Reading a helical minibinder's interface with a PTS sorbose IIB component

The surface this binder covers is made of two short helical stretches and the loops beside them, mixing nonpolar side chains with polar ones and exposed backbone. It belongs to a PTS system sorbose subfamily IIB component from the Terrabacteria group. The binder is a 63-residue miniprotein that lays two helices against it.

Target sequence: MDKIGHVRIDDRLIHGQIVASWISVLGCNTIVVADDKAAGDPLQSMLLEMAVPPGIKLKILKVADAAAWLNSPEAERPRTLVVLRDVVSALALVDQGVELDEINVGNVSANPKKTKYSKSVWLDEQDIENFRSLRDKGIYLEVRVVPSEKGTDLFSMVK

Starting binder sequence: MSAREELNKEVREILEDIREIFHRLIDAMVIAFKNGLDEEEERLDEIWDELMDFASEVSKLLQ

A model of the two together, with the target as the first chain:
Amino acid sequence: MDKIGHVRIDDRLIHGQIVASWISVLGCNTIVVADDKAAGDPLQSMLLEMAVPPGIKLKILKVADAAAWLNSPEAERPRTLVVLRDVVSALALVDQGVELDEINVGNVSANPKKTKYSKSVWLDEQDIENFRSLRDKGIYLEVRVVPSEKGTDLFSMVK
Amino acid sequence: MSAREELNKEVREILEDIREIFHRLIDAMVIAFKNGLDEEEERLDEIWDELMDFASEVSKLLQ
Repeated sequence: MDKIGHVRIDDRLIHGQIVASWISVLGCNTIVVADDKAAGDPLQSMLLEMAVPPGIKLKILKVADAAAWLNSPEAERPRTLVVLRDVVSALALVDQGVELDEINVGNVSANPKKTKYSKSVWLDEQDIENFRSLRDKGIYLEVRVVPSEKGTDLFSMVK
Repeated sequence: MSAREELNKEVREILEDIREIFHRLIDAMVIAFKNGLDEEEERLDEIWDELMDFASEVSKLLQ
């Protein structure tokens, strides 16, 4: 199967930087939000749809359904941007049989119970263990907010 | 049409107007990104967040 164009963890899901910079750079025609909460929330789904320009196909799916679609013949994988809310959803996607070489860690918002590792990435011990599980499966975790910046290995920041 | 239905109709129209503003913000951000206007891109992304919060408050009026 062809590789997915881009897979990004961003707890804001869809926001201006995704649709303005990442879609343009990647040449994607499809965004898949793989998130159980958003898929079950009509109001949040409507808000996400507002964020997407008319020429881009948007799919808001539970993680299992997103995995099934990504592995189906209907998926145009190289032109697909997958957005995940958090590392737990990323693990679930991989556990459903989606093969990934890397995941962009774009935004994990500040939280008083988490440690700041960069401007955009705050993690607790459970987050780190979950990211380690992805790394142990051979997946590169790249911290990168916008396409123009140099990416950083998450595990160069975290022991 | 009930008052609730009339209000819902107007709120949906407001949300459609907001959707058009989102599309214009995205167009502006694409221009900023492609031309290396980094400060403007960052500011537009902040405005985008503020508009999303506004849209969320408006949407809570739907019943």

All the structures here are computed, so every effect on binding is a prediction rather than a measurement. In each round a script edits the best design so far, called the parent, and the result is compared with that parent. Edits always refer to binder residues.

Q: Round 1 makes I26A in helix 1, where the isoleucine rests against the target's V19 and P53. How does the design respond?

A: The modelled interaction gets stronger, and this design becomes the parent. A26 only grazes target V19 and A20, but the binder's W48 now reaches V19. A smaller side chain may let the helices settle closer to the target.

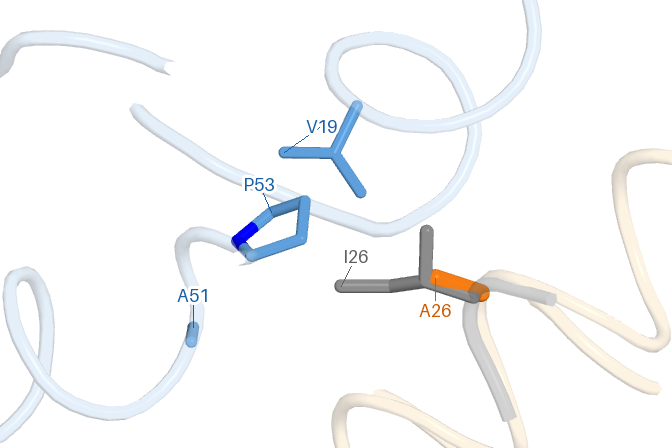
I26A near target V19, A51 and P53, with the old side chain gray, the new one orange and target residues blue. Only one of the repeated predictions is pictured each time, with dashes for its possible hydrogen bonds; some don't hold up in repeat predictions, and the text doesn't count them.

Q: Round 2 tries S56T in helix 2. The serine just brushes target L47. What does an added methyl group do?

A: The modelled interaction holds steady, so the parent stays. T56 sits more firmly against L47, while the binder's E42 loses its salt bridge to target K119. The gain and the loss may cancel.

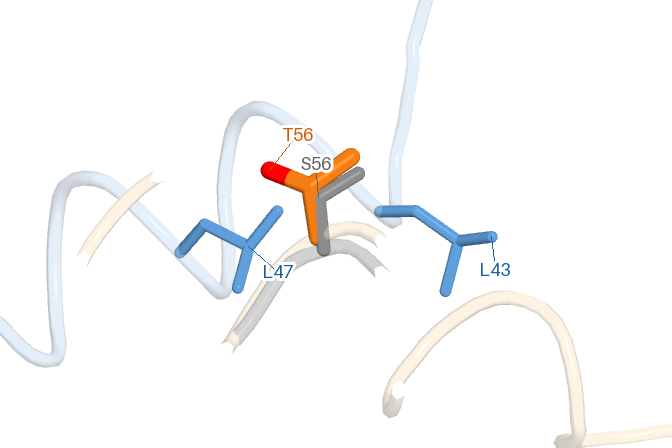
S56T beside target L43 and L47.

Q: Round 3 combines F22L and S59N. In helix 1, F22 lies against target M50 and A51; in helix 2, S59 grazes target L43 and M46. What follows?

A: The modelled interaction gets much weaker, and both edits are dropped. N59 gains packing against L43 and M46, but L22 keeps only M50, and the binder's D45 loses a hydrogen bond to target H15. Leucine may fill the ring's space poorly, though this pair cannot separate the causes.

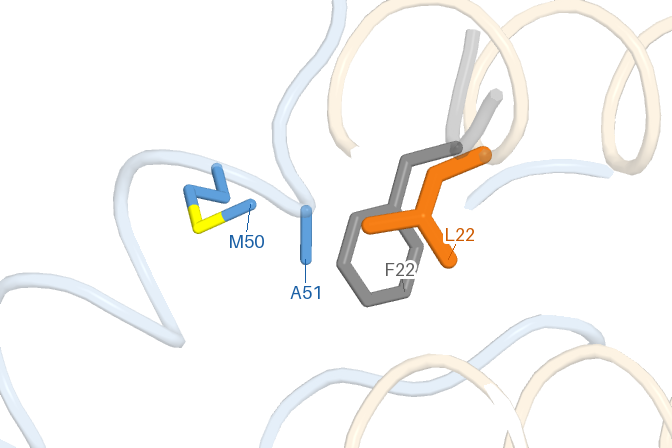
F22L with target M50 and A51.

Q: Round 4 makes A3S near the start of helix 1, where the alanine has no lasting contact with the target. What happens?

A: There is no real change in the modelled interaction, and the parent is kept. S3 makes no lasting contact either, which probably explains the indifference.

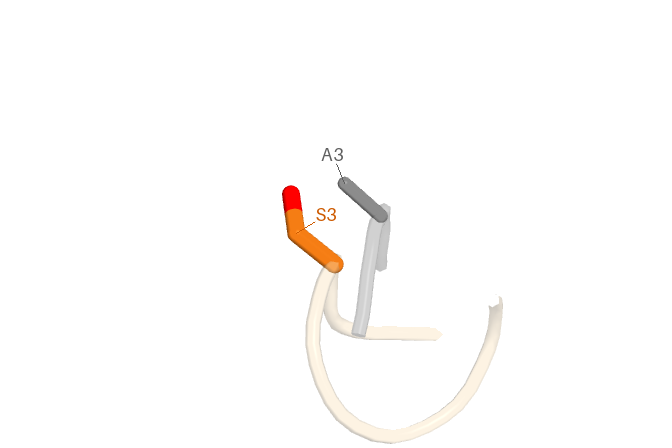
A3S, with no target residue near enough to draw.

Q: Round 5 brings R19I and V30F, both in helix 1. R19 leans on target M50, and V30 on target A20. How do these nonpolar replacements fare?

A: They make the modelled interaction weaker and are not kept. I19 still touches M50, while F30, despite its size, only skims target A20 and S24. The ring may fit badly, or the arginine's charge may be missed; either edit could be responsible.

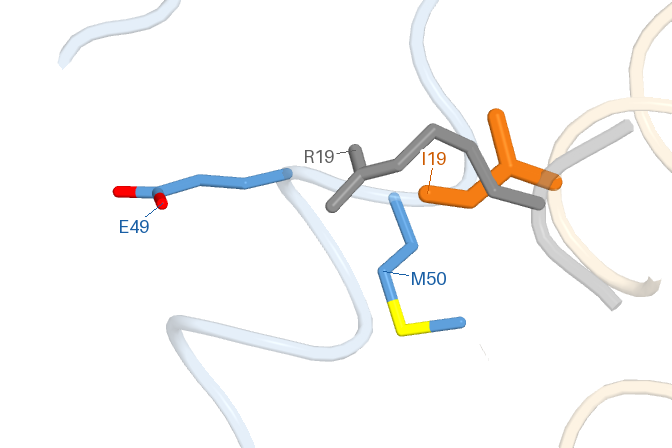
R19I near target E49 and M50.

Q: Round 6 joins K9R, F33Y and S56T. K9 has no regular target contact, F33 in helix 1 covers target S21, V25 and P147, and S56 brushes target L47. What is the result?

A: The modelled interaction weakens, so the parent stands. R9 stays clear of the target, T56 only grazes L47, and Y33 keeps S21 and V25 but not P147. The binder's D45 loses its hydrogen bond to the backbone of target G16, and its D49 loses a salt bridge to target R12. These polar losses may matter, but cannot be pinned on one edit.

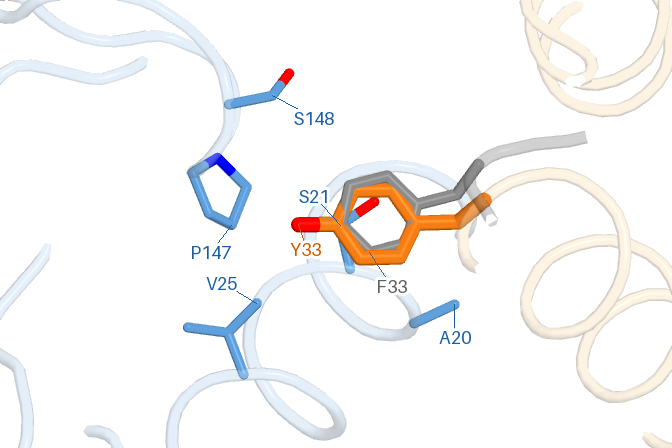
F33Y among target A20, S21, V25, P147 and S148.

Q: Round 7 makes I18Y in helix 1, with E41T and D49H in helix 2. I18 touches target M50, E41 skims target Q17 and S21, and D49 forms the salt bridge with target R12. Where does this lead?

A: To a much weaker modelled interaction, and all three are discarded. Y18 hardly reaches M50, T41 loses touch with the target, and H49 hydrogen-bonds to R12 while resting against R12 and H15. The binder's F22 also slips off target A51. Poorer packing and the removal of two negative charges are both plausible causes.

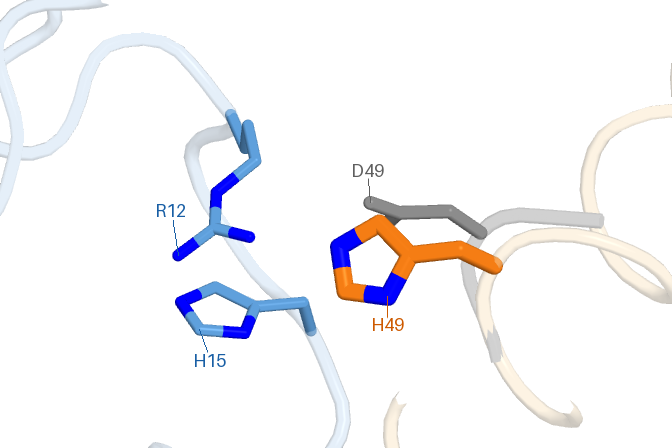
D49H facing target R12 and H15.

Q: Round 8 tries R19K alone, replacing the arginine that leans on target M50. How does lysine compare?

A: The modelled interaction is about the same, and the parent keeps its arginine. K19 lies against M50 too. Both residues offer a long, flexible stem with a positive tip, which may be what suits this spot.

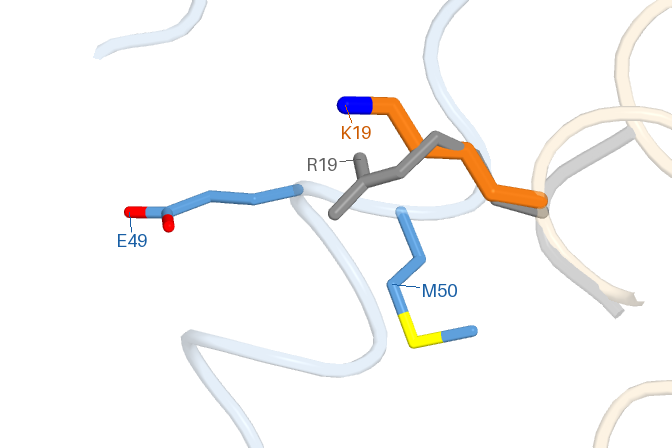
R19K near target E49 and M50.

Q: Round 9 pairs F33V with W48N. F33 covers target S21, V25 and P147, while W48 in helix 2 lies over target H15, G16, V19 and A51. What comes of replacing both rings?

A: The modelled interaction becomes far weaker, and neither edit survives. V33 just grazes S21, and N48 just grazes H15 and G16. Target G16 also loses its contact with the binder's M29 and its backbone hydrogen bond to D45. The smaller side chains probably leave too much surface uncovered, though each one's share is unknown.

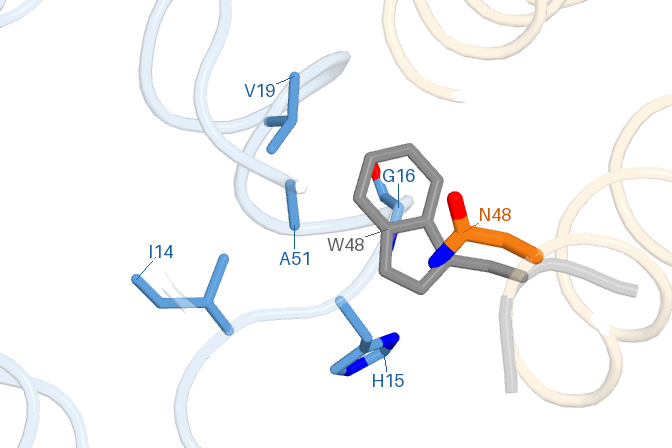
W48N with target I14, H15, G16, V19 and A51.

Q: Round 10 makes F33H alone, at the ring that covers target S21, V25 and P147. What does histidine do here?

A: It leaves the modelled interaction weaker, so the parent is unchanged. H33 manages only a light touch on S21, and the binder loses contacts with target Q17 and K119. Histidine is aromatic, but probably too small and polar to replace phenylalanine here.

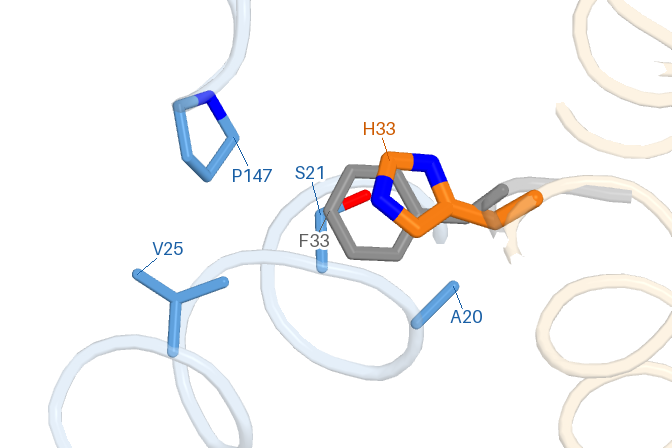
F33H near target A20, S21, V25 and P147.

Q: Round 11 combines V30K, E50A and S56T. V30 rests on target A20, the binder's E50 in helix 2 has no lasting target contact, and S56 brushes target L47. How does this set fare?

A: The modelled interaction strengthens, and all three edits enter the new parent. K30 still meets A20, A50 stays off the target, and T56 presses against L47, while the binder's D45 loses a hydrogen bond to the backbone of target Q17. S56T alone made no difference in round 2, so the shift in charge or alanine's liking for helices may contribute. The contacts do not settle it.

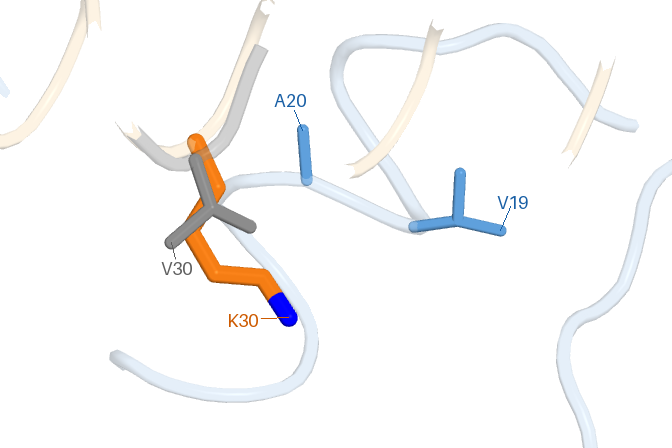
V30K beside target V19 and A20.

Q: Round 12 tries R19Y, putting a ring where the arginine leans on target M50. What is the effect?

A: A far weaker modelled interaction results, and the edit is dropped. Y19 still touches M50, but the binder's neighbouring F22 loses target A51. A rigid ring may disturb packing that flexible arginine and lysine accommodate, although this small contact change hardly explains so large a fall.

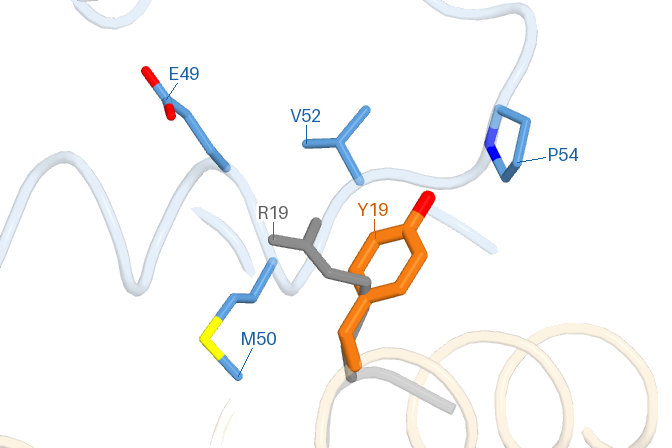
R19Y near target E49, M50, V52 and P54.

Q: Round 13 makes W48F. The tryptophan spans target H15, G16, V19 and A51. How does a smaller aromatic side chain compare?

A: The modelled interaction stays level, and the parent retains W48. F48 reaches the same residues, while the binder's D49 picks up target H15 and its S59 picks up target L43. In this parent, a single ring seems to cover enough of the patch.

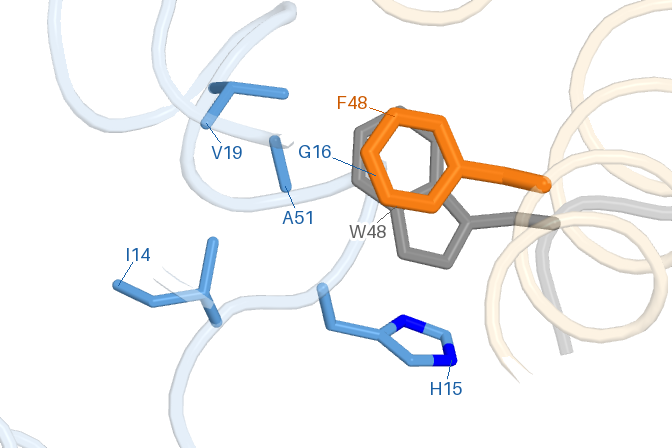
W48F over target I14, H15, G16, V19 and A51.

Q: Round 14 pairs F33Y with D38E. F33 sits on target S21, V25 and P147, and D38 in helix 2 has no regular target contact. What happens?

A: The modelled interaction grows stronger, and both edits pass into the parent. Y33 now lies against target Q17, A20, S21 and V146, while E38 remains off the target. The binder's K30 leaves target A20, and its H23 leaves target P53. Tyrosine's hydroxyl may suit this partly polar patch, but D38E is not tested alone, and F33Y belonged to a weaker design in round 6. Any benefit may depend on its surroundings.

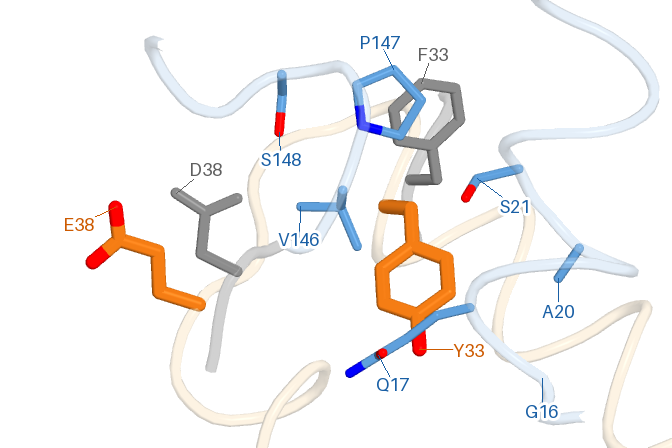
F33Y and D38E, with target residues including Q17, A20, S21 and V146.

Q: Round 15 applies W48F to this parent, where W48 still spans target H15, G16, V19 and A51. What does the edit do in this setting?

A: Here the modelled interaction gets weaker, so W48 stays. F48 keeps the same partners, and the binder's D45 even gains a salt bridge to target R12 and a hydrogen bond to H15. However, D45 packs less against H15, and Y33 loses target V146. The larger ring may help hold the arrangement this parent adopts.

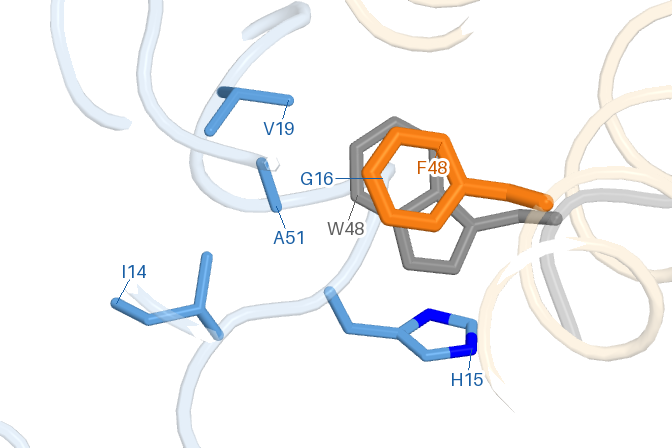
W48F against target I14, H15, G16, V19 and A51.

Q: Round 16 makes F22L by itself, where the phenylalanine lies against target M50 and A51. How does it turn out?

A: The modelled interaction is much weaker, and the edit is rejected. L22 loses A51 and hardly touches M50, and the binder's Y33 loses target V146. The binder's H23 gains a hydrogen bond to the M50 backbone and contacts with target V52 and P53, evidently without compensating. As round 3 suggested, a broad aromatic face seems to suit the methionine better than a branched chain does.

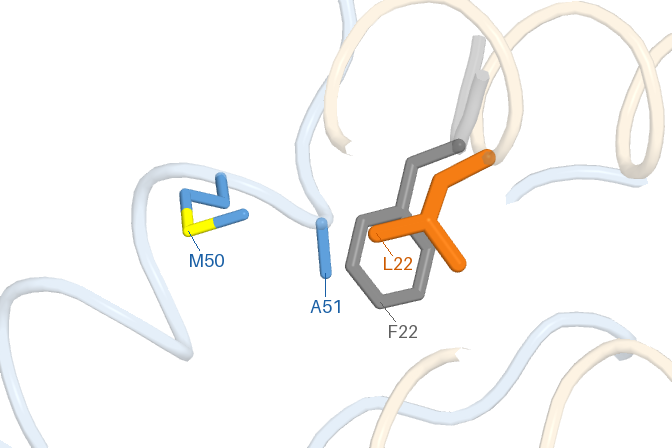
F22L beside target M50 and A51.

Q: Round 17 tries W48K, placing a lysine where the ring spans target H15, G16, V19 and A51. What follows?

A: The modelled interaction comes out far weaker, and the parent stays. The binder cannot be placed reliably on the target, so no new contacts can be read. Lysine probably cannot replace the flat ring, and its charge would be costly to bury.

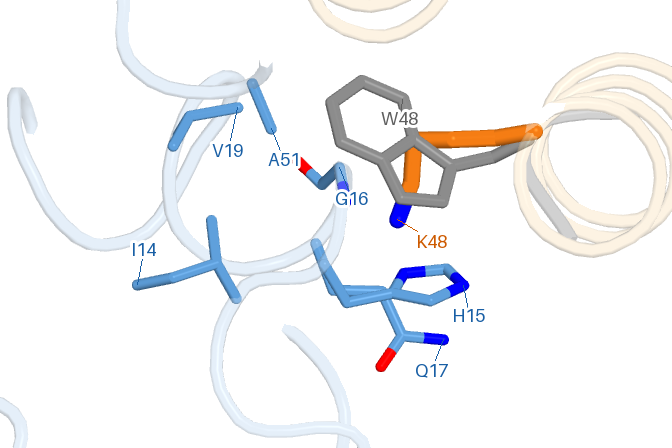
W48K laid onto the parent's pose, near target I14, H15, G16, Q17, V19 and A51.

The best design overall comes from round 14 and carries I26A, V30K, F33Y, D38E, E50A and S56T. Its modelled interaction is far stronger than the starting design's, and its interface is predicted with confidence.

Final binder sequence: MSAREELNKEVREILEDIREIFHRLADAMKIAYKNGLEEEEERLDEIWDALMDFATEVSKLLQ

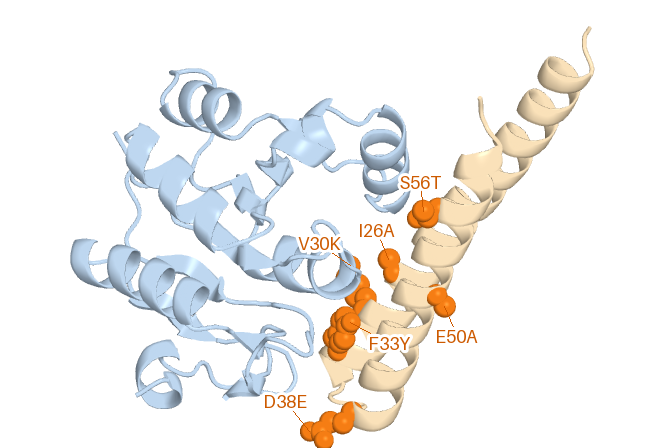
The final complex, with the target pale blue, the binder pale orange and side chains that differ from the start as orange spheres.

What does this target want from a binder? The predictions favor aromatic side chains at three binder positions: phenylalanine at 22 against target M50 and A51, tryptophan at 48 over target H15, G16, V19 and A51, and phenylalanine or, in the final setting, tyrosine at 33 by target S21. They also favor a small alanine at 26 and a flexible, positive residue at 19.

Around these, the binder's L15 and I18 help enclose target M50, M29 covers target G16, and T56 meets target L47. The binder's H23 hydrogen-bonds to the backbone of target V52, and its D45 and D49 to target Q17 and H15, though none of these bonds is tested in isolation.

The predictions argue against leucine at 22, tyrosine at 19, histidine at 33 and lysine at 48. Phenylalanine at 48 is tolerated in one parent but not another, so even a conservative edit needs checking again once the rest of the binder changes.